# Minibinder variants against phosphopantetheine adenylyltransferase

The target was phosphopantetheine adenylyltransferase from Eubacteriales.

Target sequence: MSTVIYPGSFDPVTLGHIDVITRAAQIFDKVIVCILNNSTKKSPLFSQDERANMLNEVIADYPNVVVECYDGLLVDFARMNDVNILIRGLREESDFACEFKMAQGNRSVAMEMETLFMPTDPKYSFVSSSMAKEYASYGMSLHDFVPKTVEKRLYDKLWIKKDSESDISNESISY

Starting binder sequence: GYVPITLFDDPDGTIRAEVDYDDDVDRGRVIRVISAIIDILERALDRLPDTPENARRRRSLRRAIASLRAKRARLQ

Here is the predicted structure of the unmutated complex.
Amino acid sequence: MSTVIYPGSFDPVTLGHIDVITRAAQIFDKVIVCILNNSTKKSPLFSQDERANMLNEVIADYPNVVVECYDGLLVDFARMNDVNILIRGLREESDFACEFKMAQGNRSVAMEMETLFMPTDPKYSFVSSSMAKEYASYGMSLHDFVPKTVEKRLYDKLWIKKDSESDISNESISY
Amino acid sequence: GYVPITLFDDPDGTIRAEVDYDDDVDRGRVIRVISAIIDILERALDRLPDTPENARRRRSLRRAIASLRAKRARLQ
Repeated sequence: MSTVIYPGSFDPVTLGHIDVITRAAQIFDKVIVCILNNSTKKSPLFSQDERANMLNEVIADYPNVVVECYDGLLVDFARMNDVNILIRGLREESDFACEFKMAQGNRSVAMEMETLFMPTDPKYSFVSSSMAKEYASYGMSLHDFVPKTVEKRLYDKLWIKKDSESDISNESISY
Repeated sequence: GYVPITLFDDPDGTIRAEVDYDDDVDRGRVIRVISAIIDILERALDRLPDTPENARRRRSLRRAIASLRAKRARLQ
């Protein structure tokens, strides 16, 4: 009955996203984590299937959480599911301004849609998919940003080896 | 206008809701949104076992519901 949609790119899912999902799972009867297809100029790092797989791994212990991919307007997805409330995570005050603009945009298309903001644990205030991707490109540990399985996927996707293995890869290429 | 609601779920288990809306927002809409959040929190409270481990969270849920009911009453 109390079903909510948590929309996002999740490219990749982070500890901040998981914090919101796990808190929402304790409050709502059902949480739909909705991977939106961003068909704009920028391609996501991971395909929708890859992002769904990572999400399904992290929500495995939460029977009231489901992952859905959708290639249309968020408001249409919400109507199809008879859901009028979206949730968005907040890391800090600057995120609020950005999320506020997004909520205003969603409402301008469907007046019945409302956004519920859920601040994350302050320890994730600097966690984002963008920061995780950036740090991964420098070969840095992502322990504070993403689950271990996601970290491995980031290194594999970016063709970056862990610090202990990077020299071996370079020697192989120099042949 | 729209009705942004922030649901704070703090690490110590304390939950609270804040409602912020523009003066030009339809009162009926604000009442409906507040009522939906009350229903959500009441269901969450009903699912939360009445144990010592949950006592702080149960108290905070009851406070949040009461606060929202008071806000709704002031709009009617």

All structures and binding outcomes here were predicted by computer, and none was measured.

## L41D

Replacing L41 in the binder's first helix with aspartate made predicted binding much weaker than in the starting design, which remained the incumbent. The leucine had only grazed target I27, and the variant could not be placed reliably on the target. A charged carboxylate is costly to shield from water, so it was probably ill suited to a position beside that nonpolar side chain.

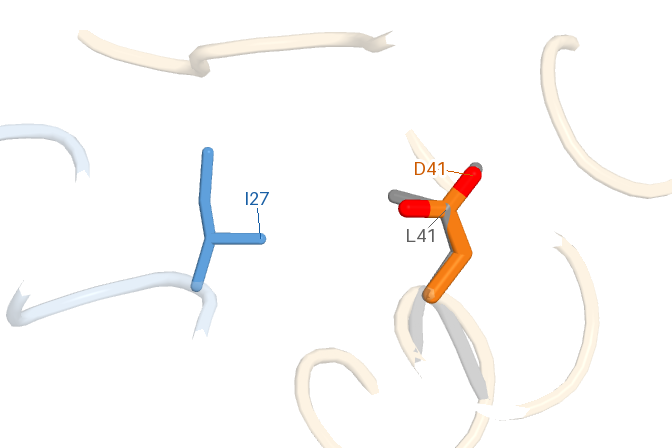
L41D is overlaid on the earlier design's pose near target I27, with the old side chain gray, the new one orange and target residues blue. Only one of the repeated predictions is pictured each time, with dashes for its possible hydrogen bonds; the text goes by what most predictions agree on, which may be fewer bonds.

## L7N and L41F

The variant combining L7N and L41F was a far poorer predicted binder and was dropped. L7, in the binder's first strand, had rested against target I27 and L116 while its backbone hydrogen-bonded to that of target F117. The variant had no trustworthy binding arrangement. Polar asparagine may have suited that greasy patch badly, but this result alone could not separate its effect from that of phenylalanine at binder position 41.

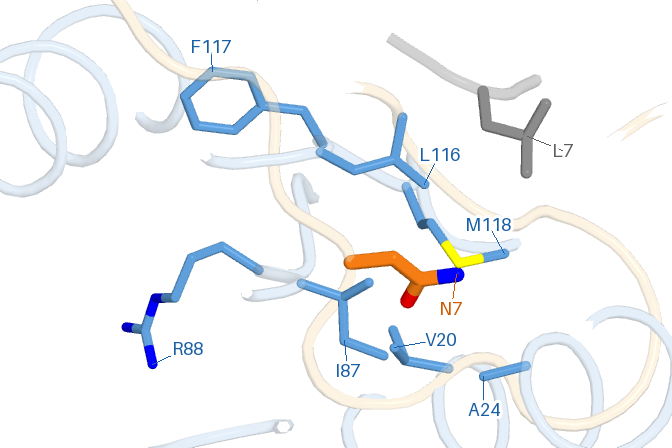
L7N is overlaid on the earlier design's pose among target V20, A24, I87, R88, L116, F117 and M118.

## R57F

With R57F, in the binder's second helix, the modelled interaction got weaker, and the starting design stayed. The arginine had lightly brushed target Q26 and I27, and the variant's position on the target was uncertain. So slight an original contact did little to explain the loss, though a flexible, charged side chain may suit the edge of an interface better than an oily ring.

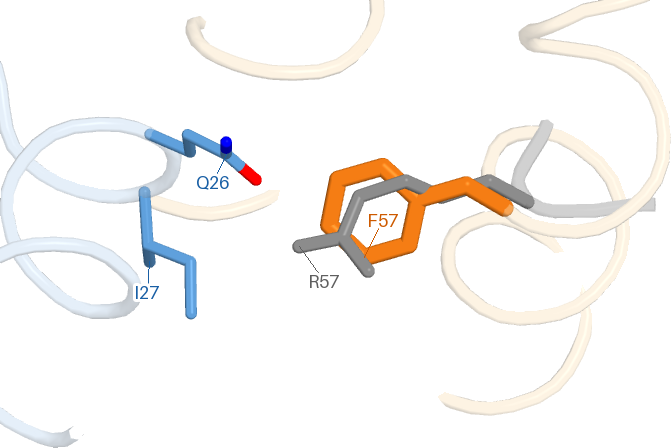
R57F is overlaid on the earlier design's pose beside target Q26 and I27.

## Y2F and L7V

Predicted binding was much weaker after the paired replacements Y2F and L7V, so neither was kept. Y2, in the binder's opening loop, had lain against target F100 and Q104, and binder L7 against target I27 and L116. No dependable complex emerged. Phenylalanine lacks tyrosine's hydroxyl and valine has less reach than leucine, and either difference could have mattered.

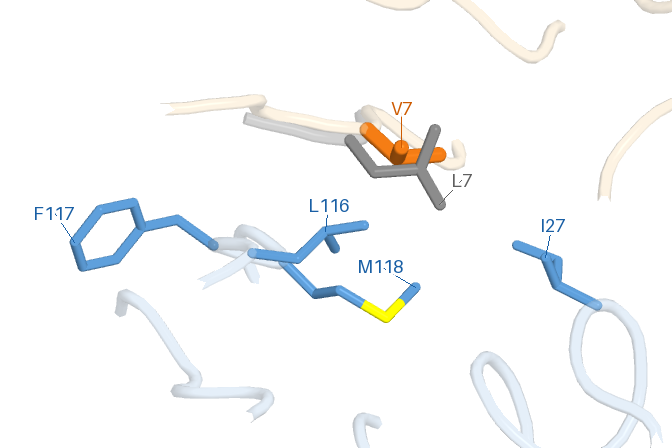
L7V is shown with target I27, L116, F117 and M118.

## D9E

D9E gave a much poorer predicted binder and was discarded. D9, in the binder's first strand, had met target R23 through a salt bridge, a backbone hydrogen bond and close packing. With glutamate, the prediction no longer settled on a reliable placement. Since the charge was unchanged, the longer side chain was the likely problem.

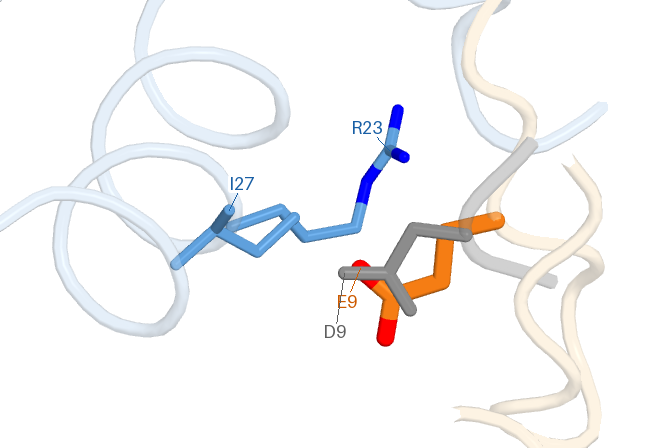
D9E is shown with target R23 and I27.

## A36D

Predicted binding was essentially unchanged by A36D, and the incumbent stood. This alanine in the binder's first helix had only skimmed target I85, and the aspartate made no consistent contact with the target. The position appeared peripheral enough to tolerate a charge without profiting from it.

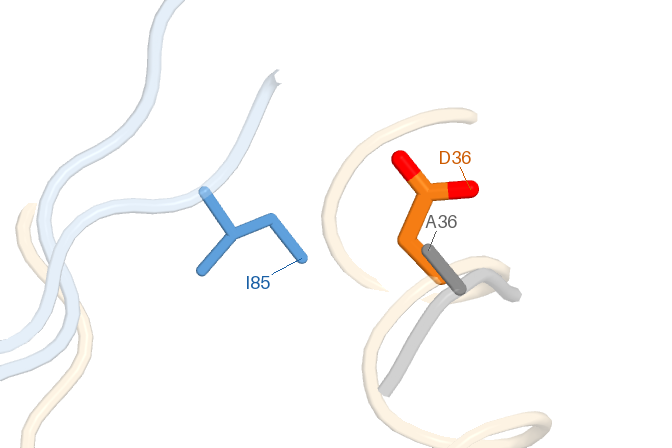
A36D is shown near target I85.

## L41F

L41F on its own made the modelled interaction much stronger, and this variant became the incumbent. Where leucine had hardly reached target I27, the larger ring settled against it, plausibly burying more nonpolar surface. The gain came even though binder T6 lost its contact with target F117 and binder D9 lost its salt bridge to target R23.

Together with L41D, this suggested that the position called for hydrophobic bulk. It also pointed to L7N as the likely cause of the loss when L7N and L41F were combined.

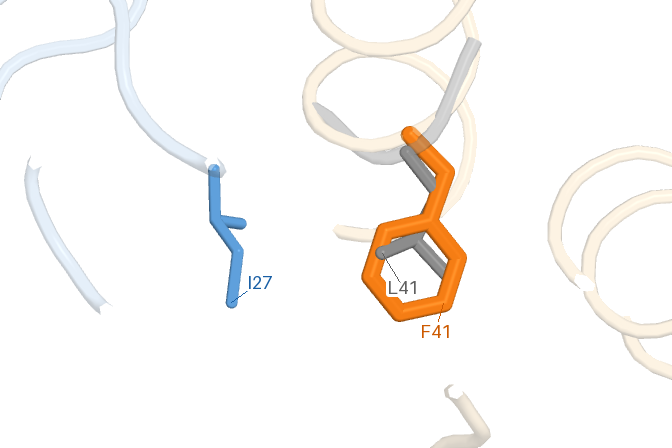
L41F is shown with target I27.

## D9F

The D9F variant was a far poorer predicted binder than the new incumbent and was set aside. Binder D9 had been touching target R23 and I27, with a backbone hydrogen bond to R23. Phenylalanine retained all of this and also reached target M118, while binder Y2 gained a contact with target A103.

The added contacts did not account for the decline. Both glutamate and phenylalanine are larger than aspartate, so the site may have favored a short side chain, perhaps one with a negative charge near the target's arginine.

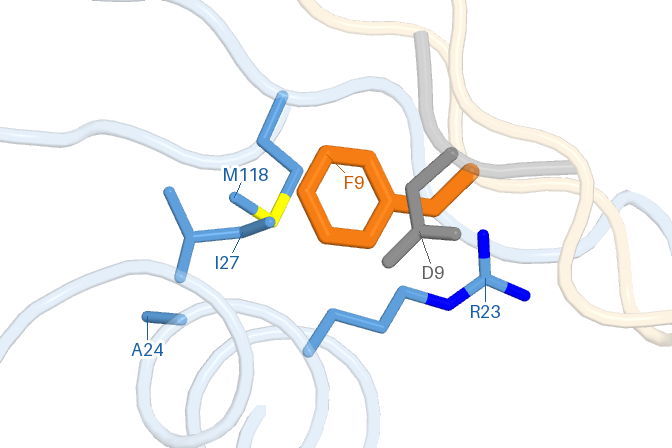
D9F is shown with target R23, A24, I27 and M118.

## P4S

Predicted binding got stronger with P4S, which was carried forward alongside L41F. The proline, in the binder's first strand, had sat against target F96, whereas serine made only glancing contact with target F96, F100 and F117. Side-chain packing therefore offered no clear explanation. Proline restricts the backbone and lacks an amide hydrogen, so removing it may have helped the strand lie alongside the target's.

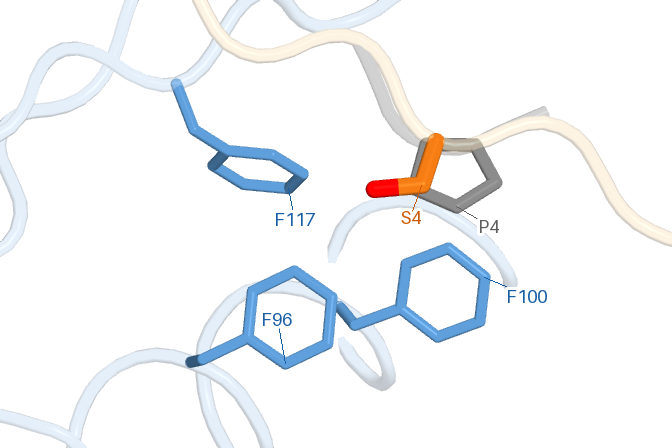
P4S is shown with target F96, F100 and F117.

## A44T

The modelled interaction weakened with A44T, and alanine was retained. A44, in the binder's first helix, had nestled against target I27. Threonine exchanged that contact for a hydrogen bond to the I27 backbone, and binder F41 lost its own contact with I27. The branched side chain may have crowded this spot, giving up more in nonpolar packing than the hydrogen bond returned.

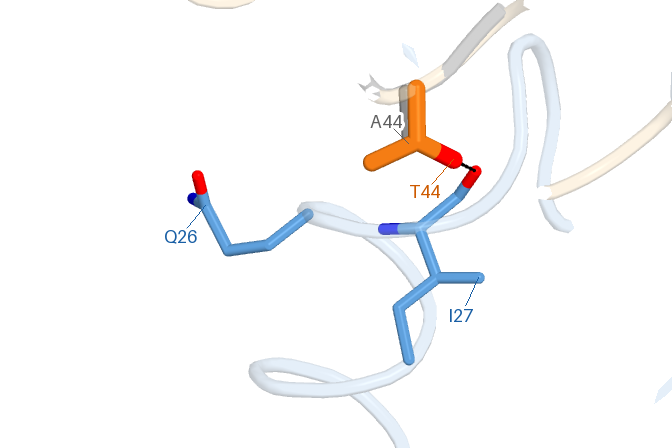
A44T is shown with target Q26 and I27.

## P11A

P11A left predicted binding about where it was and was not adopted. The proline, in a binder loop, had just brushed target D121, and alanine formed no lasting contact with the target. Neither the proline's rigidity nor its marginal contact seemed to contribute much.

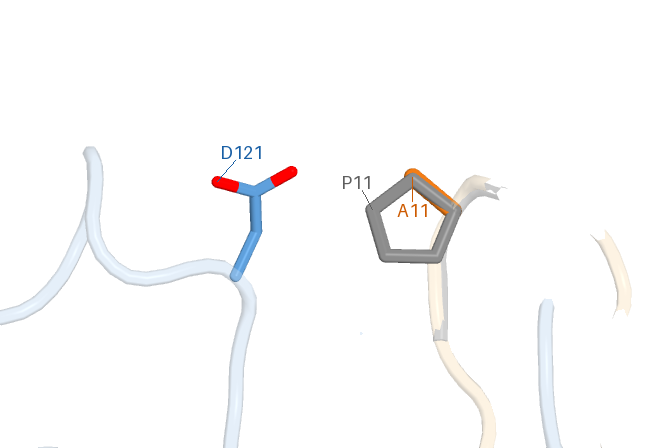
P11A is shown near target D121.

## S4V and T6M

Together, S4V and T6M produced a better predicted binder, which took over as the incumbent. Both positions lay in the binder's first strand. Valine pressed against target F96 and F100, which serine had only grazed. Methionine preserved threonine's contact with target P119 and extended to target L90.

Valine is well suited to strands, and methionine's flexible chain can reach more distant nonpolar groups. Fuller coverage of this hydrophobic surface was a plausible reason for the gain, but neither replacement was tested alone.

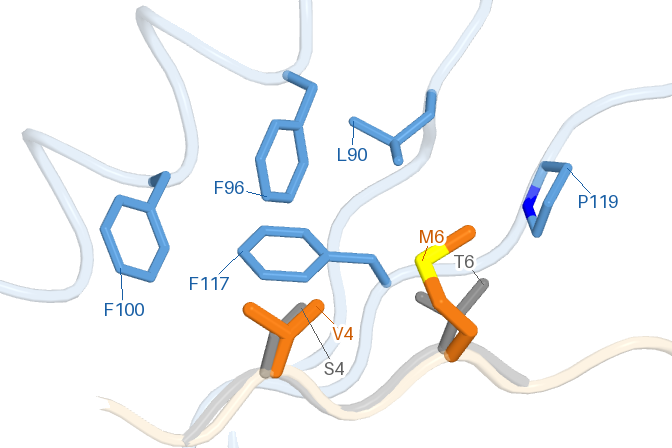
S4V and T6M are shown with target L90, F96, F100, F117 and P119.

## I5V

I5V made no appreciable difference to the modelled interaction, so isoleucine stayed. Both side chains, in the binder's first strand, touched target L116, and the backbone hydrogen bonding to target F117 persisted. Binder V4 also picked up a contact with F117. Valine, branched and nonpolar like isoleucine, apparently did the same job with one carbon fewer.

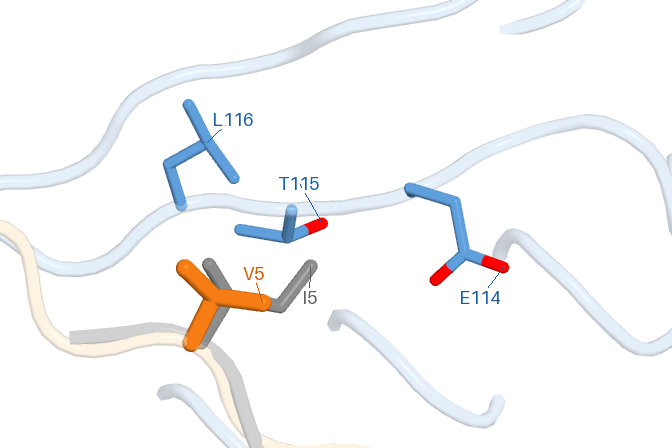
I5V is shown with target E114, T115 and L116.

## L7Y

Predicted binding became much weaker with L7Y, and the incumbent was kept. Binder L7 had contacted target I27 and M118, with backbone hydrogen bonding to target F117. Tyrosine maintained these and added target L116, and binder V4 gained target F117. However, binder D9 and I15 both lost contact with target I27, and binder R43 with target M1.

The bulky ring may have pushed its neighbors away from the target. Asparagine and valine had also appeared here in much poorer predicted binders, though only in paired replacements, consistent with a site fitted to leucine's size and nonpolar character.

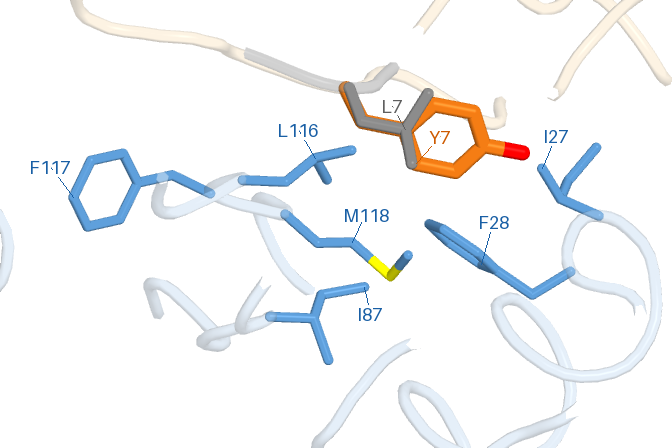
L7Y is shown with target I27, F28, I87, L116, F117 and M118.

## I5H

The I5H variant was a poorer predicted binder and was not kept. Histidine preserved isoleucine's contact with target L116 and the backbone pairing with target F117, and added packing and a hydrogen bond with target E114. No lost contact explained the result. Given that valine had been tolerated, this strand position may have preferred a branched, nonpolar side chain to a polar ring.

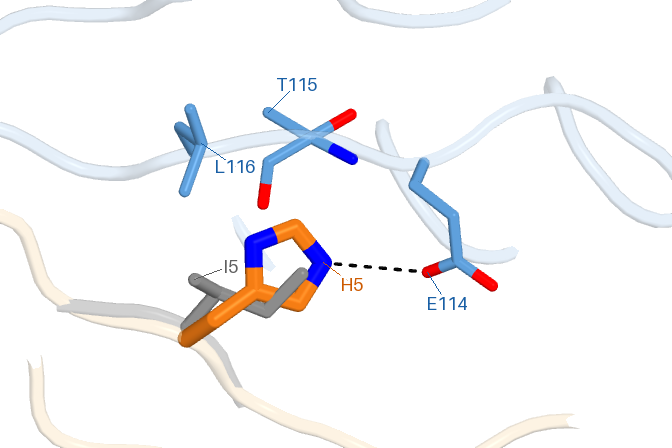
I5H is shown with target E114, T115 and L116.

## The resulting design

The best design came from the S4V and T6M variant and differed from the start by P4V, T6M and L41F. It was a much better predicted binder than the starting design, and its interface was modelled with confidence.

Final binder sequence: GYVVIMLFDDPDGTIRAEVDYDDDVDRGRVIRVISAIIDIFERALDRLPDTPENARRRRSLRRAIASLRAKRARLQ

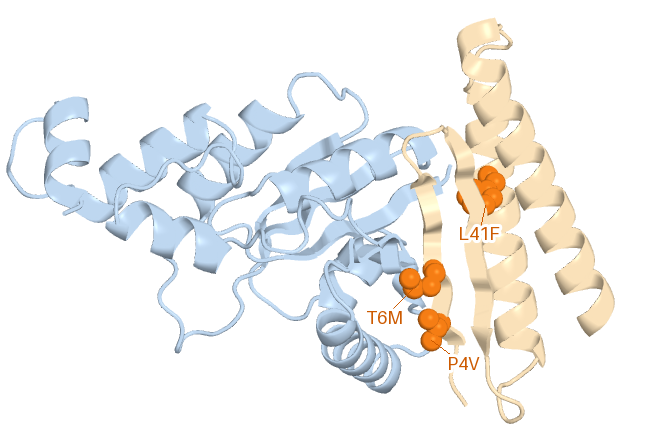
The whole final complex is shown with the target pale blue, the binder pale orange and the side chains that differ from the start as orange spheres.

## What the predictions favor

The predictions favor a binder strand paired with the target's backbone at F117, through binder positions 5 and 7, and lined with nonpolar side chains. Leucine was preferred at 7, and isoleucine or valine at 5 beside target L116. Valine at 4 and methionine at 6 were favored as a pair, covering target F96, F100, L90 and P119. Binder Y2 and F8 also contacted target F100 and P119, respectively.

Target I27 was the other center of the interface, surrounded by binder L7, D9, I15, I40, F41 and A44. The predictions favor phenylalanine at 41, a small alanine at 44 and a short aspartate at 9 beside target R23. Binder R29 formed a salt bridge with target E114, and binder R43 and R47 with target D29, although these arginines were never varied.

The binder choices to avoid were aspartate at 41, proline at 4, histidine at 5, phenylalanine at 57, and the larger side chains tried at 7, 9 and 44. The replacements at 11 and 36 mattered little. A new contact or hydrogen bond was no guarantee of stronger predicted binding, particularly when the existing packing around target I27 was disturbed.